# Mutating a minibinder against NrdR

The target was the transcriptional repressor NrdR from Desulfotalea psychrophila.

Target sequence: MKCPYCGHLDNKVIDSRINKDATITRRRRSCLACDQRFTTYERLEVMFPMLVKKDGRREAWDRHKLVVGIEKACEKRAVSRDKIDEFVDDIEHMLQDYGAKEISSSIVGEWVMERLPALDEVAYVRFASVYRQFKDVDEFMSELKNLLDARGGGDD

Starting binder: GEKELLRRILKLLKDLSEGMPGKKSRKFKRKAEAVEEELEKAESEEEIEEVKKKMMALFKILGSYWKPYFSFFQ

A model of the two together, with the target as the first chain:
């Protein structure tokens, strides 16, 4: 670690502290050349695949975009922020386990479609209104019938 | 049977609109109510099919509202 005062590379750690949730280690260091003290932070580097968008553009994964989307889909729904965070954590675990440097954004959309009903069925249908492209009226009717039946409110 | 399913779908579409701003939600509900009136008057298969097409158009309106919030897959 280069000293910010003199540029020397050797230093010693004189104190280490971990933040509240144990995700960041704060280290106080002393330069072995000039004795000046400086602070460094250590955190896990998490690697996600790049998203390949429908138009072929590549975009870095952004947890915040998914969180905002799910929060908005859950607007006026009794879904806690903790449940939304758990949902997004599950998607991020799937991204980490995907095993490639790139992933189609459509694949992530499919993962969300598969899991969103368990979080909230209204949020699922709001997302489906964007994600699904129905070829005709019969396909539309079939999908919405399936959504209504999954809510346990089937009443013919 | 089929009319009952269509009524349930219209109720779902109105419920989905509750997440929209009040003015947009009210405008959407008025459109859905107009389609509901057409449903109640519909007797022929052609009239029922036209109602289904209008319901699909309402669903597309919902999609247009939500689309900016789902940029992660687009």
């Amino acid at each position: 670690m280069k000293c910010p005062y003199c540029g020397h590379l050797d230093n010693k750690v004189i104190d280490s502290r971990i933040n509240k949730d144990a995700t960041i280690t704060r280290r106080r260091r002393s330069c072995l050349a000039c004795d000046q003290r400086f602070t460094t932070y250590e955190r896990l580097e998490v690697m996600f695949p790049m998203l390949v968008k429908k138009d072929g553009r590549r975009e870095a994964w952004d947890r915040h975009k998914l969180v905002v989307g799910i929060e908005k889909a859950c607007e006026k729904r009794a879904v806690s922020r903790d449940k939304i965070d758990e949902f997004v954590d599950d998607i991020e675990h799937m991204l980490q386990d995907y095993g490639a440097k790139e992933i189609s954004s459509s694949i992530v959309g499919e993962w969300v479609m598969e899991r969103l009903p368990a979080l909230d069925e209204v949020a699922y249908v709001r997302f489906a209104s964007v994600y699904r492209q129905f070829k005709d009226v019969d396909e539309f009717m079939s999908e919405l019938k399936n959504l209504l039946d999954a809510r346990g409110g089937g009443d013919d | 049977g089929e009319k009952e399913l269509l009524r349930r779908i219209l109720k779902l579409l109105k419920d989905l609109s509750e997440g929209m701003p009040g003015k947009k939600s009210r405008k959407f509900k008025r459109k859905a109510e107009a389609v509901e009136e057409e449903l109640e008057k519909a007797e022929s298969e052609e009239e029922i099919e036209e109602v289904k097409k209008k319901m699909m158009a309402l669903f597309k309106i919902l999609g247009s509202y939500w689309k900016p919030y789902f940029s992660f897959f687009q």

Every structure and outcome here reflects a computed prediction of the interface, and none was measured in a lab.

## E18->D + K53->Q

This candidate was predicted to be neutral against the starting binder, which remained the reference. Binder E18 had made a backbone hydrogen bond to target K76, whereas D18 only grazed target K76 and R126. Binder Q53 rested against target V137 as the lysine had, so that contact apparently needed no charge.

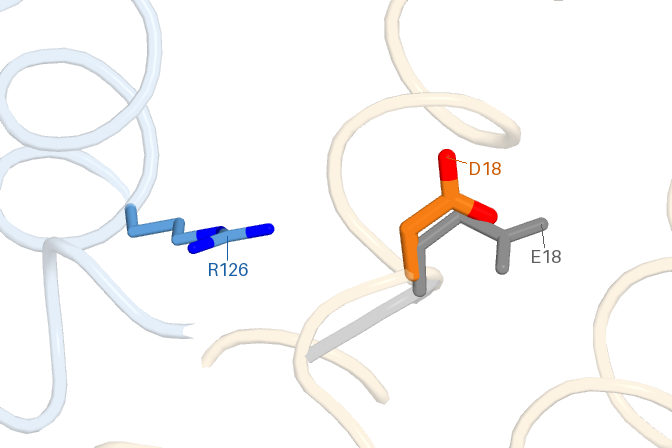
E18->D beside target R126, with the old side chain in gray, the new one in orange and the target in blue. These views use one predicted model apiece and draw its polar contacts as dashes; the text follows the consensus of the predictions, so the two can differ.

## F72->D + F73->N

These mutations were predicted to weaken binding. The binder's two phenylalanines had covered a largely hydrophobic target patch including L66, V108, V112, F127 and Y131. Neither polar replacement held a lasting contact, and backbone hydrogen bonds to target S105, K54 and K76 disappeared. The tail probably needed nonpolar bulk to stay anchored.

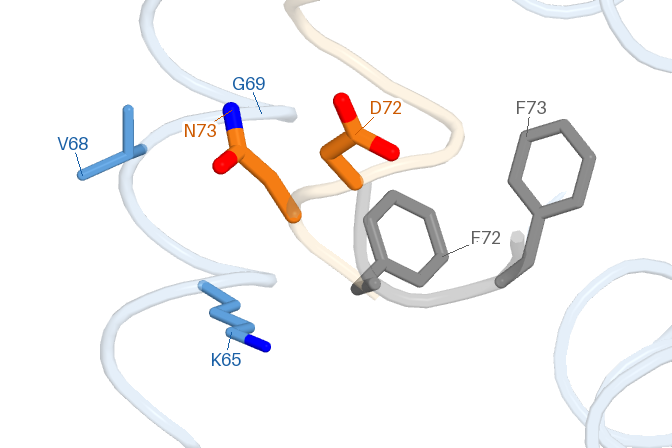
F72->D + F73->N near target K65, V68 and G69, with the old binder overlaid on the new pose.

## E4->R

E4->R was expected to make little difference. The glutamate had no consistent partner, while the arginine formed a salt bridge with target D156. An ion pair at the very end of the target chain may have been too exposed to matter.

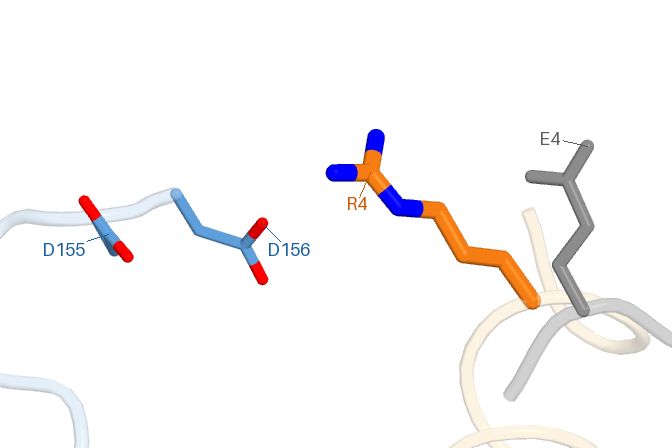
E4->R with target D155 and D156.

## M55->Q + W66->F

This pair was predicted to be beneficial and became the reference. Binder residue 55 still lay against target F140, and binder residue 66 against target K72 and R126. Nearby, a backbone hydrogen bond from binder G19 to target K72 replaced the one from binder E18 to target K76. The smaller ring may have let the helices settle differently, but neither mutation was tried alone.

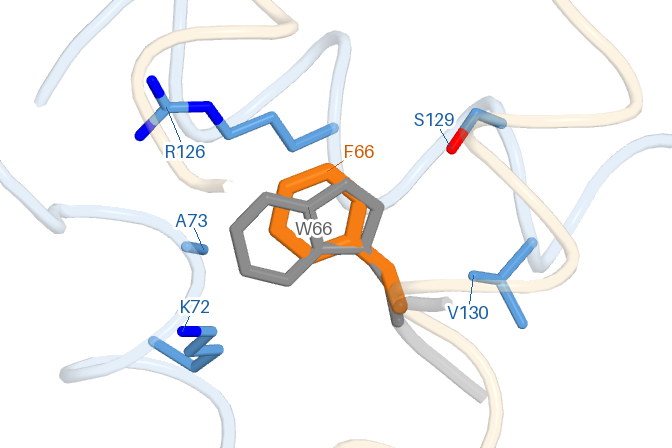
W66->F among target K72, A73, R126, S129 and V130.

## Q55->I + F70->L

Together, these were expected to hurt. Binder I55 kept the contact with target F140, and binder L70 still reached the ring's target partners G69, A73, F127 and V130. However, binder L12 left target L148, and binder G19 lost its bond to target K72. The new side-chain shapes may have shifted how the first helix sat.

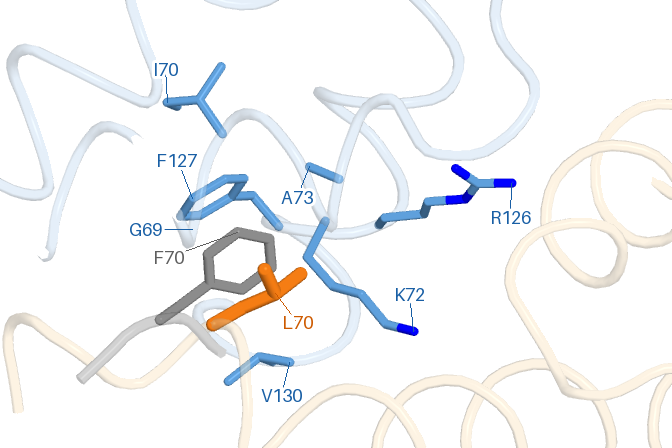
F70->L with target residues including G69, A73, F127 and V130.

## K53->E

This charge reversal was predicted to be neutral. Glutamate leaned on target V137 just as lysine and glutamine had, suggesting that the contact relied on their shared carbon stem. Binder G63 regained a backbone hydrogen bond to target S129 without evident benefit.

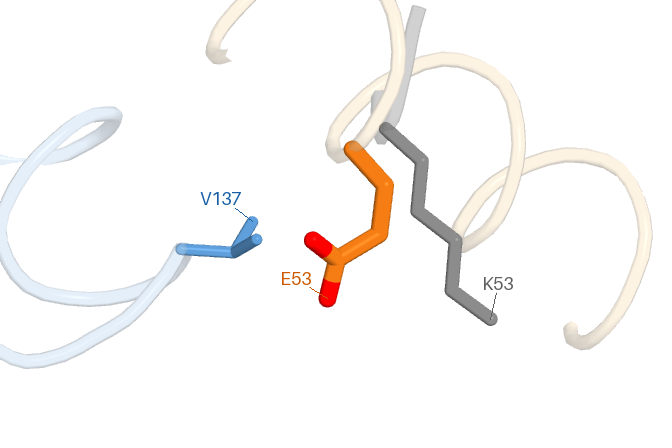
K53->E next to target V137.

## L16->A

L16->A was predicted to strengthen binding and joined M55->Q + W66->F in the reference. The leucine, on the binder's first helix, had pressed against target V122, V125 and R126; alanine kept only the backbone hydrogen bond to R126. Binder D15 now reached target V122 and binder M56 reached target F134, although binder L5 and Y65 lost some packing. Removing bulk plausibly let the neighbors fit better.

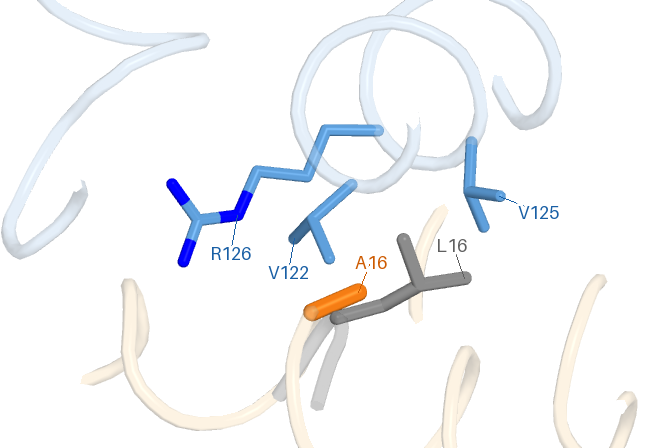
L16->A facing target V122, V125 and R126.

## D15->M + A16->D

This candidate was predicted to be deleterious. Binder M15 stayed on target V122 but lacked the aspartate's backbone hydrogen bond to target R126, while binder D16 added packing against target V125 and R126. The tail also lost its bonds to target S105 and K54. Renewed bulk at binder position 16, with a charge beside valine, was one possible cause.

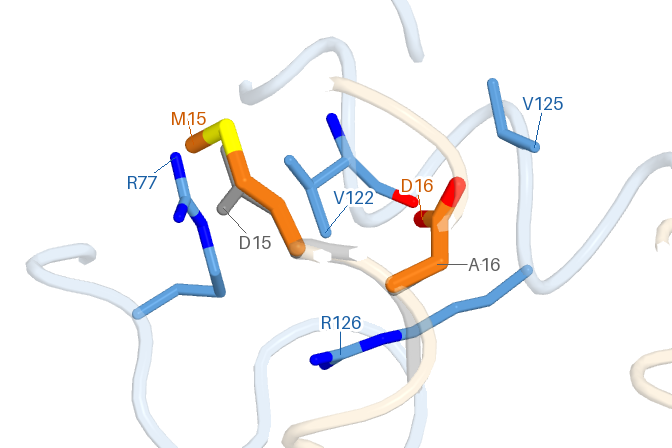
D15->M + A16->D with target R77, V122, V125 and R126.

## G19->Q + F73->V

Predicted binding was essentially unchanged. Binder Q19 hydrogen-bonded to target K72, as glycine had, and added packing on target K72, E75 and R126. Binder V73 gave up target L66, V108 and S105 but kept F127 and touched G109 and Y131. Gains and losses may have canceled.

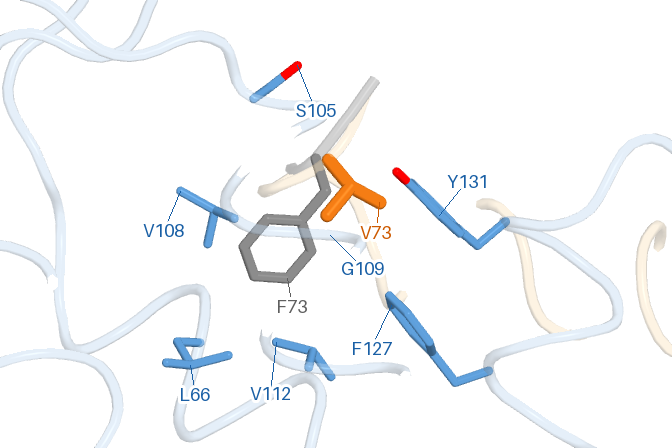
F73->V amid target residues including L66, V108, F127 and Y131.

## L62->S + F66->Q

These mutations were expected to hurt. Binder residue 62 only skimmed target V125 and S129 in either form. Binder Q66 gained a hydrogen bond to the backbone of target K72 but lost the ring's packing on target R126. An aromatic face probably suited those long lysine and arginine side chains better, although the serine could also have destabilized its helix.

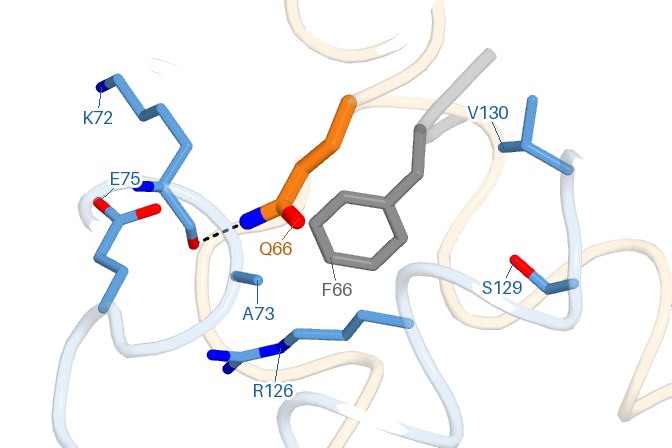
F66->Q near target residues including K72, E75 and R126.

## E18->D + K67->G

The combination was predicted to be neutral. Binder residue 18 stayed at the fringe of target K76 and R126. Glycine gave up most of the contact between binder K67 and target V130, which therefore seemed dispensable.

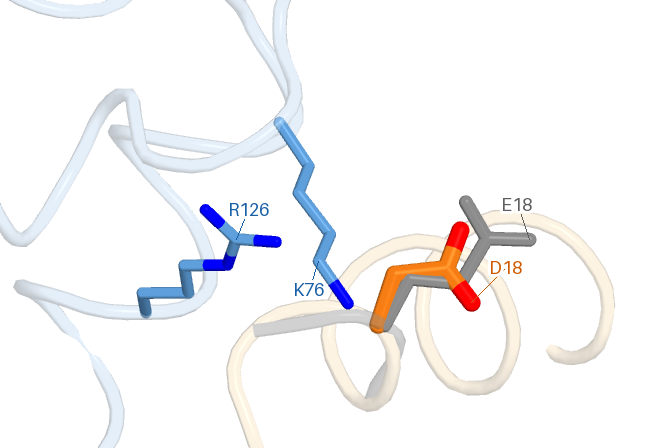
E18->D with target K76 and R126.

## K52->A + F72->I

This candidate was expected to neither help nor hurt. Binder A52 lost target V137 but retained M141. In the reference, binder F72 now lay against target L51, W61 and K65, and isoleucine kept that packing, though without the backbone hydrogen bond to target K53. A nonaromatic hydrophobe appeared sufficient there.

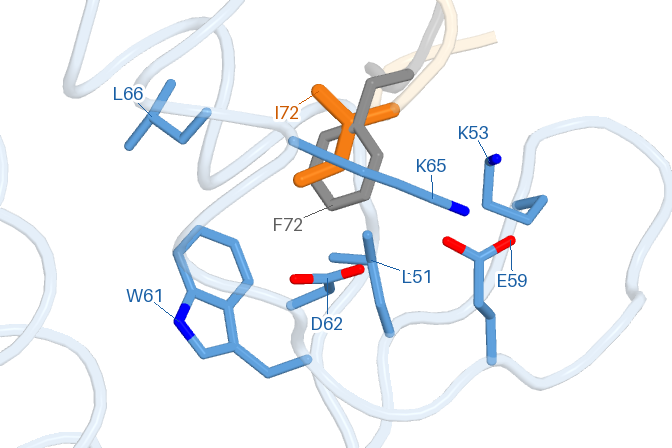
F72->I beside target residues including L51, K53, W61 and K65.

## R8->V

R8->V left predicted binding about level. Valine preserved the packing on target L148 but lost arginine's hydrogen bond to that residue's backbone. Binder L5 regained target M141, which may have compensated.

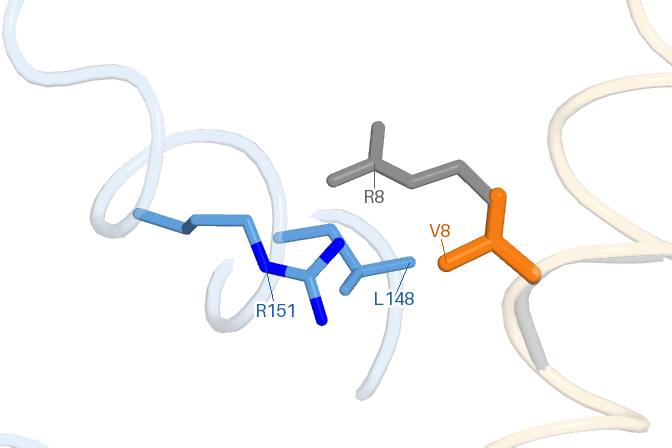
R8->V with target L148 and R151.

## A16->Q + E18->D

This pair was predicted to weaken binding. Binder Q16 reached target V125 and hydrogen-bonded to R126, but binder I9, L12 and D15 lost packing on target M141, L148 and V122, respectively. Since E18->D remained peripheral and had appeared in two neutral candidates, crowding by the glutamine was the likelier cause.

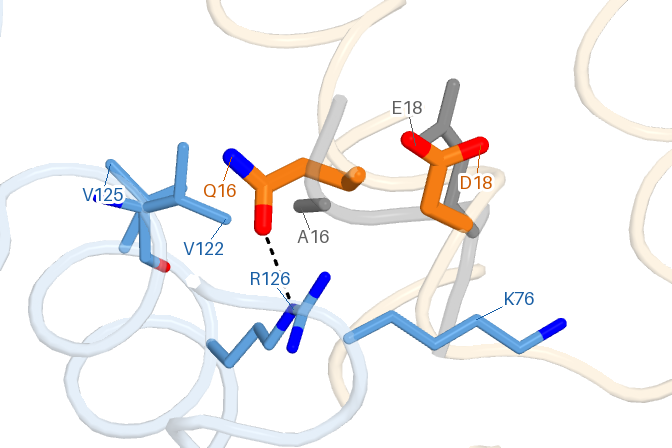
A16->Q + E18->D near target K76, V122, V125 and R126.

## F72->W

The larger ring was predicted to be neutral. Tryptophan kept the backbone hydrogen bond to target K53 and the contact with W61, while trading target L51 and K65 for L66. The site seemed to accept extra bulk without rewarding it.

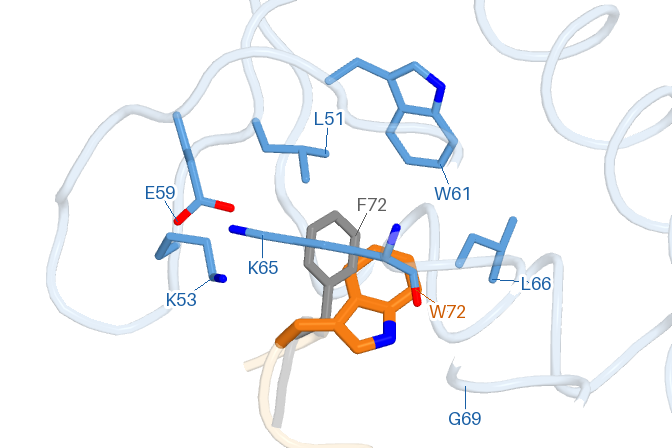
F72->W among target residues including L51, K53, W61 and L66.

## I9->V + G63->A

These mutations were expected to have little net effect. Binder V9 held target L144 but no longer reached M141. Binder A63 kept glycine's backbone hydrogen bond to target S129 and added packing there, so a methyl group apparently fit.

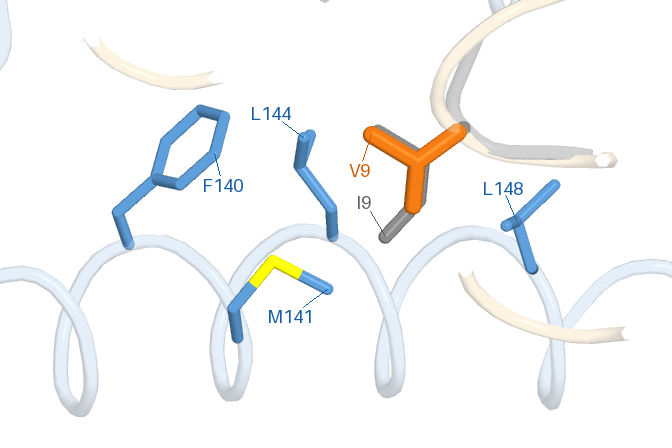
I9->V facing target F140, M141, L144 and L148.

## The final design and what NrdR favored

The best design carried L16->A + M55->Q + W66->F. It was predicted to bind far better than the starting binder, with a confidently modelled interface.

Final binder: GEKELLRRILKLLKDASEGMPGKKSRKFKRKAEAVEEELEKAESEEEIEEVKKKQMALFKILGSYFKPYFSFFQ

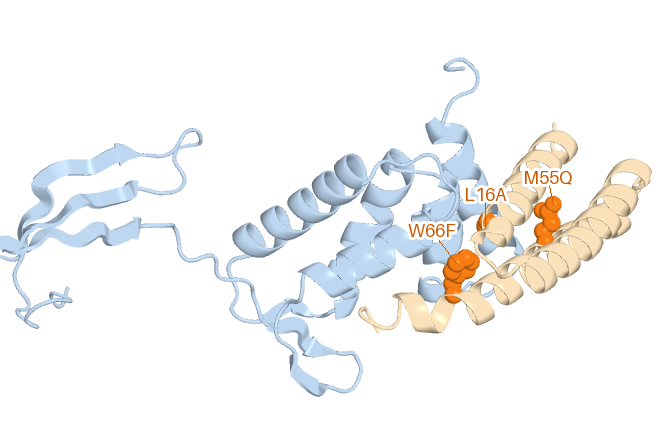
The final complex, with the target in pale blue, the binder in pale orange and the mutated side chains as orange spheres.

The predictions favored hydrophobic coverage of the target by the binder's first helix, third helix and tail. Binder L6, I9 and L12 lined target M141, L144 and L148, while binder M56 and F59 met target F134 and F140. Of these binder positions, only 9 was varied, so their roles rested mainly on the modelled contacts.

Opposite target V122, V125 and R126, binder position 16 did best as alanine: leucine fared worse, as did candidates containing aspartate or glutamine. Phenylalanine was favored at binder 66, against target K72 and R126, and at binder 70, against target F127 and V130, along with glutamine at binder 55. All three preferences came from paired mutations.

In the binder's tail, position 72 accepted phenylalanine, isoleucine or tryptophan, and 73 tolerated valine alongside G19->Q. Binder positions 4, 8, 18, 52, 53 and 67 also tolerated the substitutions tried. The predictions argued against making both tail anchors polar, enlarging binder residue 16, or assuming that an extra salt bridge or hydrogen bond would improve the fit.